Scientist: The target is the HMA domain-containing protein from Flavobacteriales, with this sequence: MLFSVLTVQSVIGQETSTTITQEEKEELVNATFTVYGNCGMCKKRIEKAALSVDGVKEANWDVETKVLSVKFSDITFGENNYSINTVSEKIAAVGHDTQFNKASKDDYNALPGCCQYDRPENKTEEHNHNHKH

The starting minibinder is: MEPEEAFERIEEIFERIERMADEAAGDEDPDRRQMMAANAAIVRRQIRRLRARGERDKALEIVRAILRVFEETDRDFDRFFDALDRLLKEMRQ

Here is the predicted structure of the unmutated complex.
Amino acid sequence: MLFSVLTVQSVIGQETSTTITQEEKEELVNATFTVYGNCGMCKKRIEKAALSVDGVKEANWDVETKVLSVKFSDITFGENNYSINTVSEKIAAVGHDTQFNKASKDDYNALPGCCQYDRPENKTEEHNHNHKH
Amino acid sequence: MEPEEAFERIEEIFERIERMADEAAGDEDPDRRQMMAANAAIVRRQIRRLRARGERDKALEIVRAILRVFEETDRDFDRFFDALDRLLKEMRQ
Repeated sequence: MLFSVLTVQSVIGQETSTTITQEEKEELVNATFTVYGNCGMCKKRIEKAALSVDGVKEANWDVETKVLSVKFSDITFGENNYSINTVSEKIAAVGHDTQFNKASKDDYNALPGCCQYDRPENKTEEHNHNHKH
Repeated sequence: MEPEEAFERIEEIFERIERMADEAAGDEDPDRRQMMAANAAIVRRQIRRLRARGERDKALEIVRAILRVFEETDRDFDRFFDALDRLLKEMRQ
């Protein structure tokens, strides 16, 4: 049995796995948002948190601009019903405020001292006997 | 609503999201607009993939849920975006 058996299966692209492979080709989507931090240890923590989300392939946080850039698999995010908010929430869960999510007081206070970026409004107000919230 | 009509409507809504993101700004809010567009693109591709796999009922379920959210929030992109994220969280469980 010659060439025709091999080649014909790929050409049709019907209900074979070859058809699915073409539509299942992973596309990396890029998204950016602000993440607050102040040092190289922050950079490692922020990027590690982003990369812990299944489907995130690259994460780069720029300490000077505060911009996190992530690249992620649209297939993996779609299958898990993840969104960019999933990444933002994970970063806030390790103590770093983002443009979209604030870290809890406990998570922020758990940061190493060199990673405790400025958050003056929330921390000062809470300690201050001020009930305006 | 008939399935074909639902699929056409969701496509129009995704196109409106894109246009509204372009038009809303005198001032560009690039992070929020990029996140909205990226999240919409993820959902749009998932719907397309489900249909290609023959999982048409599941695709239609997602489409109808999004159409309902859009109708409840059709005047405010921020409300729709937040409600869509909540819908995705519910579907994750």

All structures and binding changes here are computational predictions, unconfirmed by measurement. What does the binder mutation M35I do?

Colleague: Met35, on the binder's helix 2, rests against target Ile84 and Phe100. The predicted effect is positive, and this mutant becomes the running best. Ile35 has the same partners, so the contacts don't explain the gain, though a stiffer hydrophobic side chain may fit this patch better.

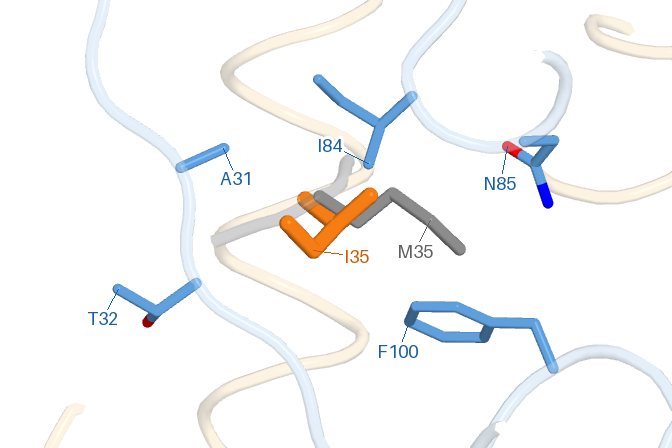
M35I near target Ile84 and Phe100, with the old side chain gray, the new one orange and target residues blue. Only one of the repeated predictions is pictured each time, with dashes for its possible hydrogen bonds; a bond that most other predictions lack is treated as absent in the text.

Scientist: What about V63A?

Colleague: Val63, on helix 3, makes no lasting contact with the target. The mutation is predicted to be neutral and isn't kept. Ala63 also stays clear of the target, which probably explains that.

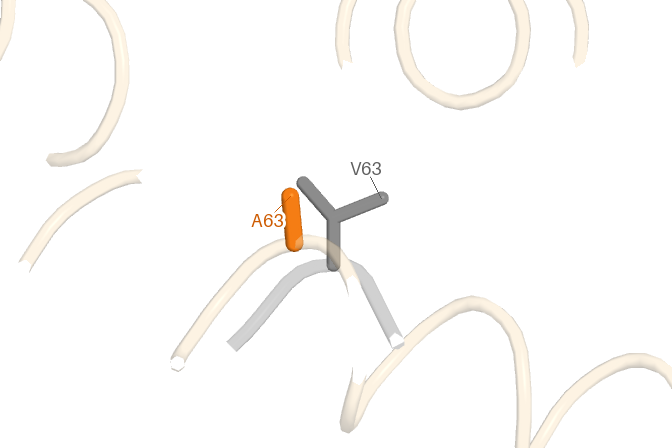
V63A, with no target residue close enough to draw.

Scientist: And E55D together with F81I?

Colleague: Glu55 is a loop residue without a regular partner, while Phe81, on helix 4, grazes target Asn85 and Phe100. The pair is predicted to be very damaging and is dropped. The mutant can't be placed reliably on the target. Phe81's ring may support the fold or the interface, but neither mutation is isolated.

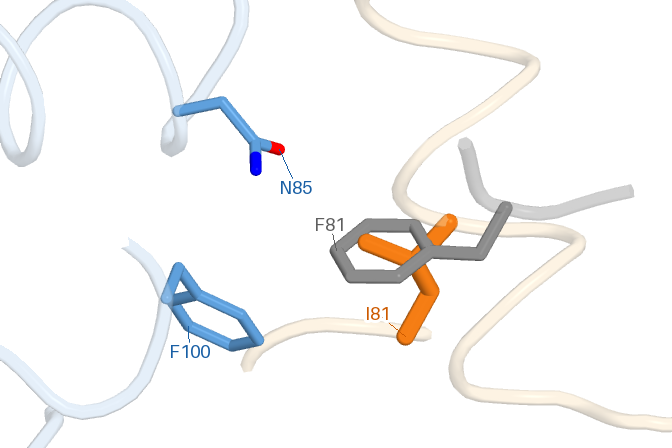
F81I beside target Asn85 and Phe100.

Scientist: How does Q46R with D85P fare?

Colleague: Gln46, on helix 2, touches target Gly78. Asp85, on helix 4, hydrogen-bonds to target Ser83, touches Asn85 and lies near the like-charged Glu89. The pair is expected to help, and both join the running best. Arg46 bonds to the backbone of target Gly78 and forms a salt bridge with Glu79, while Pro85 keeps the Asn85 contact. Added attraction, relieved repulsion or both could be responsible.

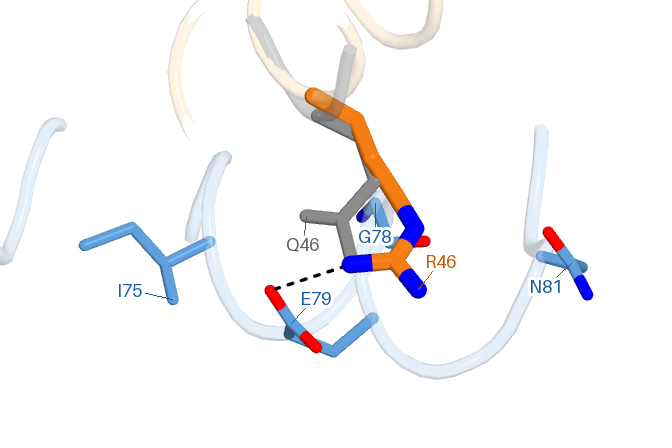
Q46R near target Gly78 and Glu79.

Scientist: What happens with N39H and R53N?

Colleague: Both are on helix 2. Asn39 touches target Ser83 and hydrogen-bonds to Asn85 and the Ile84 backbone, and Arg53 pairs with target Glu79. The predicted effect is strongly negative, so neither stays. The binder shifts, His39 keeps the backbone bond but loses Asn85, and Asn53 loses the salt bridge. Either loss could matter.

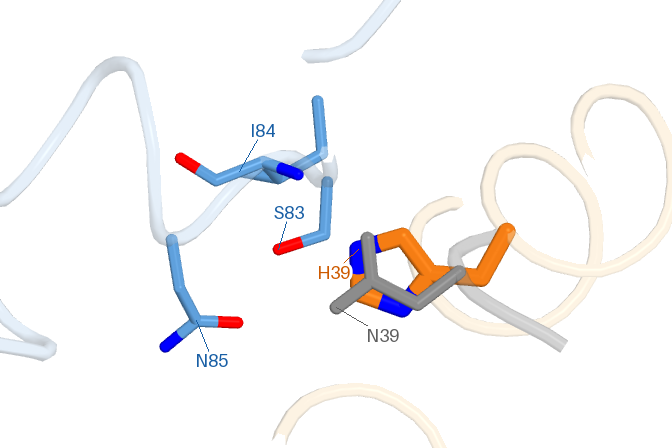
N39H beside target Ser83, Ile84 and Asn85.

Scientist: What does D31H do?

Colleague: Asp31, in a binder loop, only brushes target Gln99. Predicted binding is about the same, so the running best stands. His31 hydrogen-bonds to target Thr32 and touches Phe33, Val67 and Gln99, but binder Arg46 loses its bond to target Gly78, and binder Arg49 its bridge to Asp74. Gains and losses may cancel.

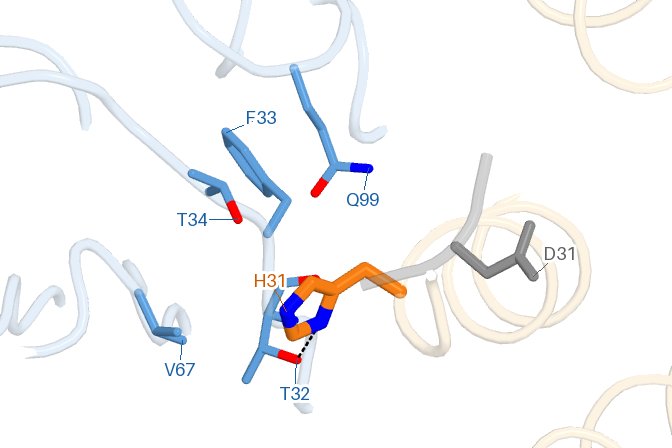
D31H among target Thr32, Phe33, Val67 and Gln99.

Scientist: And A25E?

Colleague: Ala25 sits in a loop and has no consistent target partner. The mutation is predicted to be tolerated, without benefit, and isn't adopted. The new glutamate finds no partner either, so its charge probably matters little there.

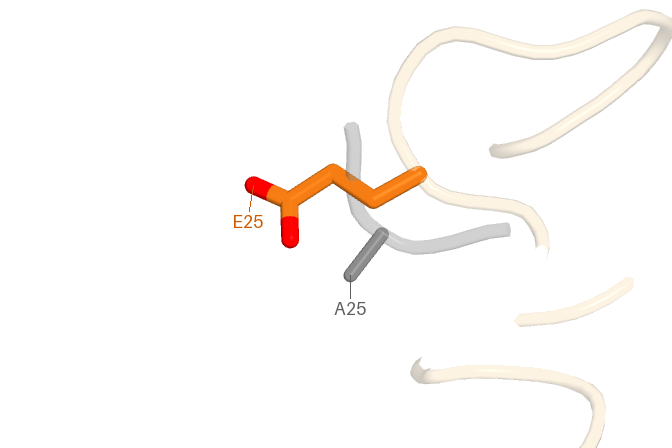
A25E, with no target residue near enough to show.

Scientist: What about R92D?

Colleague: Arg92, on helix 4, lies along target Asn80, Asn81 and Tyr82 and hydrogen-bonds to the Asn81 backbone. This is expected to hurt badly, so arginine stays. Asp92 merely touches Asn81. It is probably too short to cover that loop, and it cannot donate a side-chain hydrogen bond.

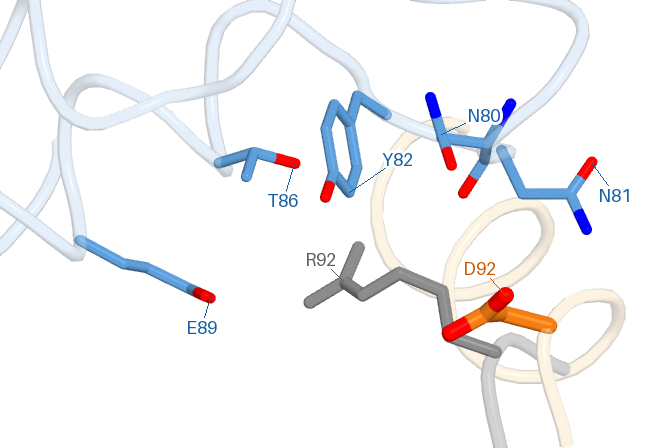
R92D near target Asn80, Asn81 and Tyr82.

Scientist: How about N39I?

Colleague: Asn39 contacts target Ser83 and bonds to Asn85 and the Ile84 backbone. Replacing it is predicted to be severely damaging, and the mutant is set aside. No trustworthy bound arrangement emerges. Isoleucine's side chain cannot hydrogen-bond, so I infer that this site favors a small polar group.

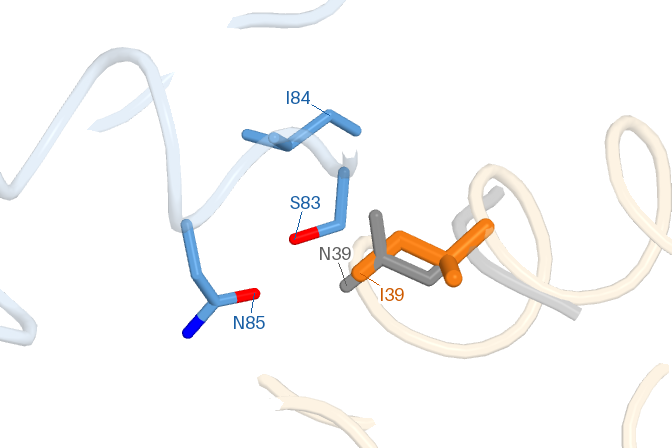
N39I laid onto the earlier design's pose, beside target Ser83, Ile84 and Asn85.

Scientist: What comes of R32W?

Colleague: Arg32, on helix 2, skims target Gln99 and Phe100. The mutation is predicted to be advantageous and enters the running best. Trp32 itself holds no persistent contact, but the binder repositions. Its Asp29 bonds to target Thr32 and its Pro30 meets Val67, while the hydrogen bonds to target Asn85 and Gly78 disappear. The benefit seems indirect.

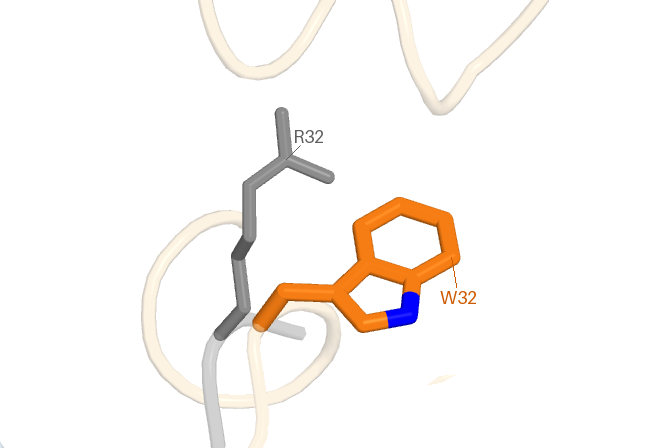
R32W, with the old binder laid onto the new pose and no target residue close enough to draw.

Scientist: And L88Q with M91L?

Colleague: On helix 4, Leu88 lightly contacts target Asn81, Tyr82 and Ser83, and Met91 touches Asn81 and bonds to it through its own backbone. The predicted effect is sharply negative, and both are discarded. Yet Gln88 gains a bond to the Tyr82 backbone, and Leu91 preserves the old contacts. Losses elsewhere, including binder Arg45's bridge to target Glu23, may contribute, but the local contacts don't explain it.

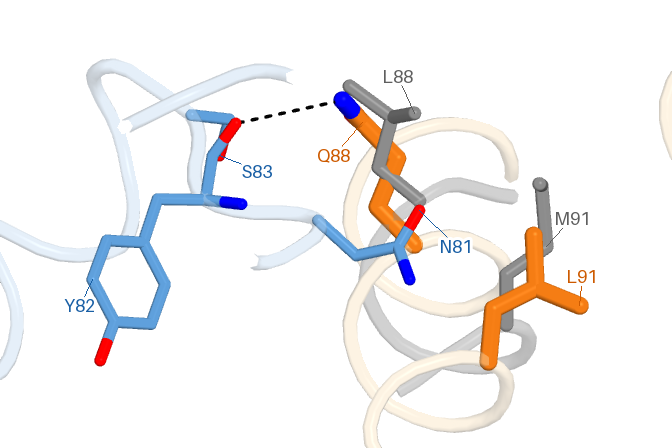
L88Q and M91L beside target Asn81, Tyr82 and Ser83.

Scientist: What if N39I comes with F81L?

Colleague: Asn39 now touches target Ile84 and bonds to its backbone, and Phe81 leans on target Phe100. The combination is expected to hurt greatly and isn't kept. Its placement on the target is uncertain. N39I alone was very damaging in the earlier prediction and could account for this, so F81L can't be judged.

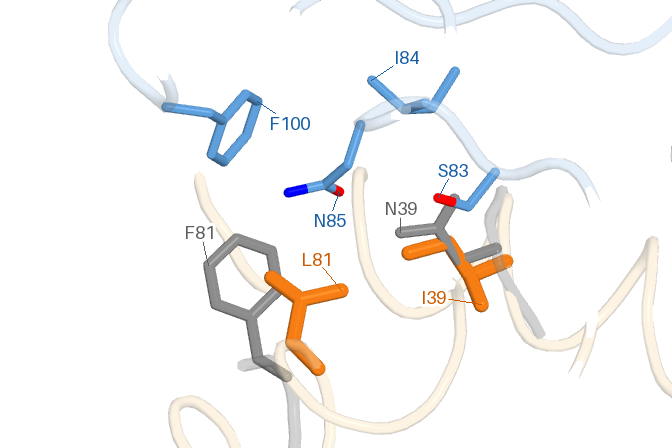
N39I and F81L laid onto the earlier design's pose, near target Ile84, Asn85 and Phe100.

Scientist: What does R45I do?

Colleague: Arg45, on helix 2, forms salt bridges with target Glu23 and Asp74, touches Ile75, and bonds to the backbones of Gln22, Glu23 and Lys25. The predicted effect is negative, leaving the running best unchanged. Ile45 only touches Asp74. A branched hydrophobic side chain may sit poorly in these acidic surroundings.

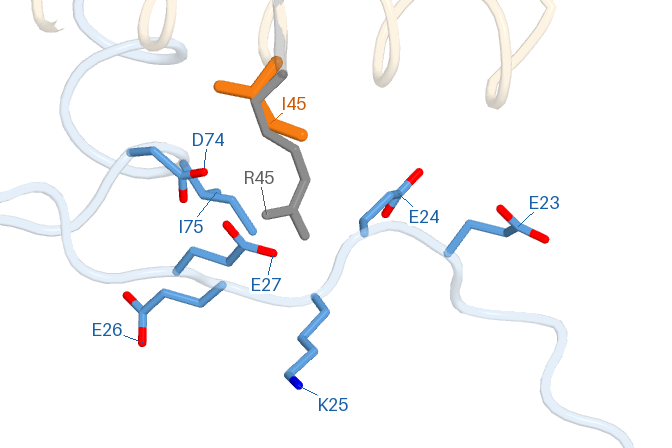
R45I near target Glu23, Lys25, Asp74 and Ile75.

Scientist: And R45A?

Colleague: It removes the same network around target Glu23 and Asp74. This mutation is predicted to be tolerated, with no real change, and isn't carried forward. Ala45 also touches only Asp74, so lost arginine contacts alone can't explain the isoleucine result. A small residue may let the helix settle, as binder Ala38 and Ile42 gain contacts with target Ile84 and Ser83, respectively.

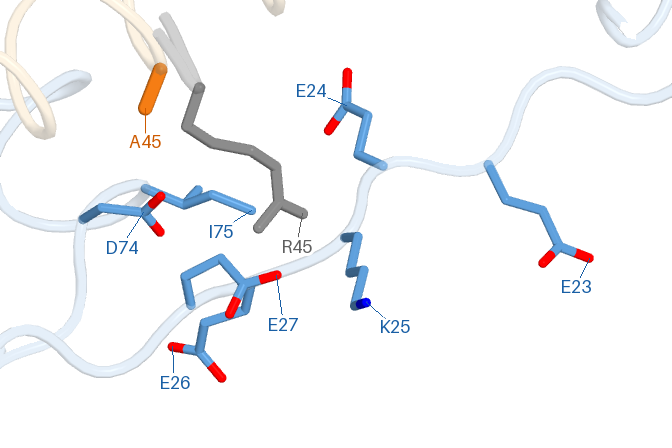
R45A near target Glu23, Lys25, Asp74 and Ile75.

Scientist: How do I35M and P85A fare together?

Colleague: Ile35 sits against target Ile84 and Phe100, and Pro85 against target Asn85. A large negative effect is predicted, so both residues stay as they were. Met35 keeps Phe100 but trades Ile84 for target Ala31, Thr32 and Phe33, and Ala85 hardly reaches Asn85. That fits the earlier preference for isoleucine, though P85A may share the blame.

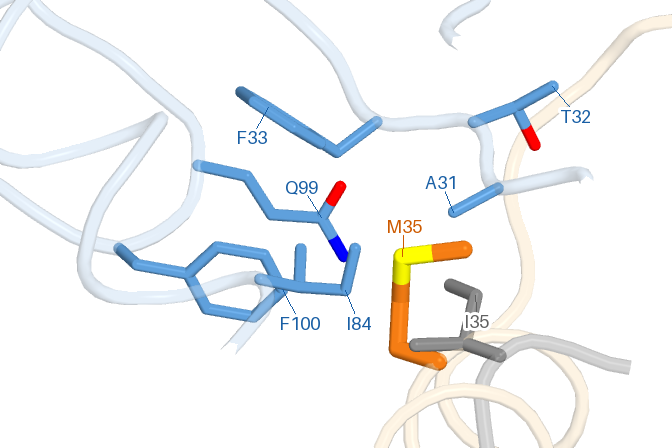
I35M among target Ala31, Thr32, Phe33, Ile84 and Phe100.

Scientist: What about A52D?

Colleague: Ala52, on helix 2, nestles against target Ile20 and Glu23. The mutation is expected to hurt and is left out. Asp52 loses both contacts and the binder shifts, plausibly because a carboxylate suits neither a hydrophobic neighbor nor an acidic one.

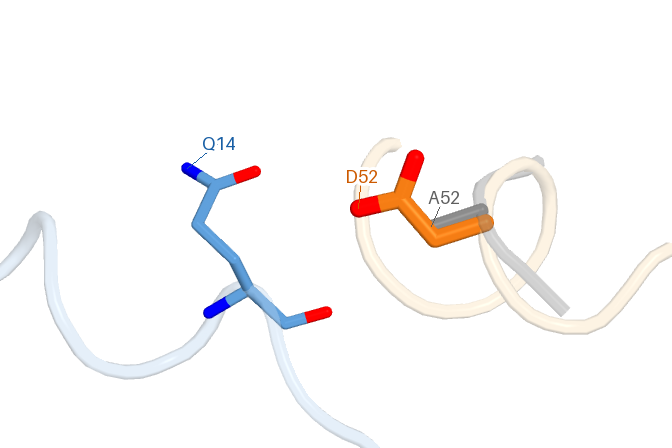
A52D, with the old binder laid onto the new pose and target Gln14 drawn.

Scientist: And R53L with R92K?

Colleague: Arg53 bridges to target Glu79. Arg92 covers target Asn80 through Tyr82 and bonds to Thr86 and the Asn81 backbone. This mutant is predicted to be highly damaging and is rejected. Leu53 loses the bridge, and Lys92 only grazes Asn81. Lysine keeps the charge but lacks arginine's flat guanidinium group, which may matter, although the two mutations can't be separated.

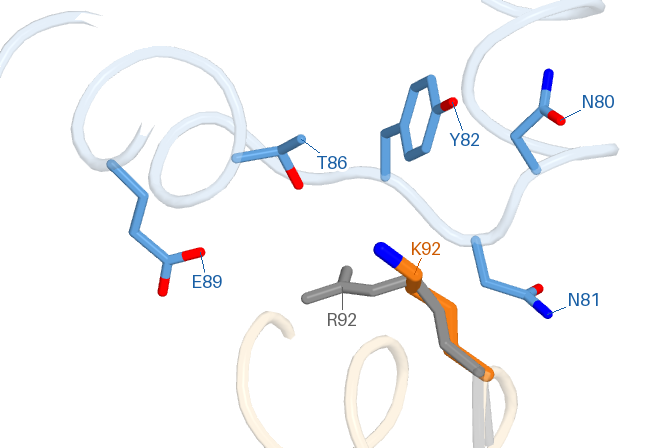
R92K near target Asn80, Asn81, Tyr82 and Thr86.

Scientist: Which design is best overall?

Colleague: The one carrying R32W, M35I, Q46R and D85P. It is predicted to bind far better than the start, with a confidently modelled interface. Its sequence is: MEPEEAFERIEEIFERIERMADEAAGDEDPDWRQIMAANAAIVRRRIRRLRARGERDKALEIVRAILRVFEETDRDFDRFFDALPRLLKEMRQ

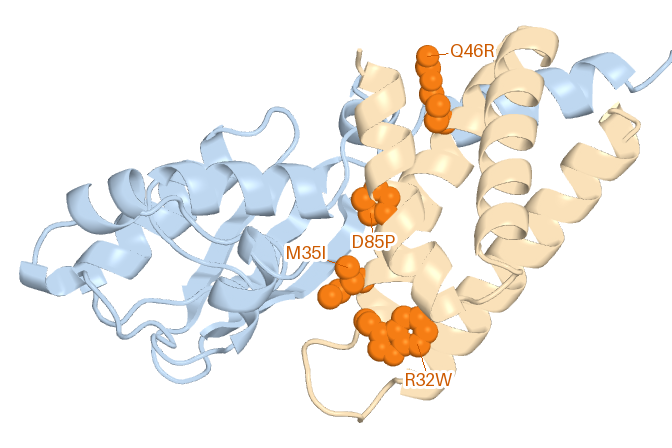
The final complex, with the target pale blue, the binder pale orange and side chains that differ from the start as orange spheres.

Scientist: So what does this target want from a binder?

Colleague: The predictions favor hydrophobic side chains along helix 2, with Ile35 against target Ile84 and Phe100, and Ile42, never varied here, against Phe72 and Phe77. Between them, they favor the small polar Asn39, bonded to the target backbone. Farther along, binder Arg46, Arg49 and Arg53 complement the acidic region around target Glu79, and the small Ala52 fits against target Ile20 and Glu23. Position 45 accepts arginine or alanine, and tryptophan at 32 seems to help indirectly.

On helix 4, they favor Arg92 along the target's Asn81 loop, and apparently proline over an acid at 85. They argue against isoleucine at 39 or 45 and aspartate at 52 or 92. Keeping binder Arg53, Phe81, Leu88 and Met91 also looks prudent, although that evidence comes only from paired mutations.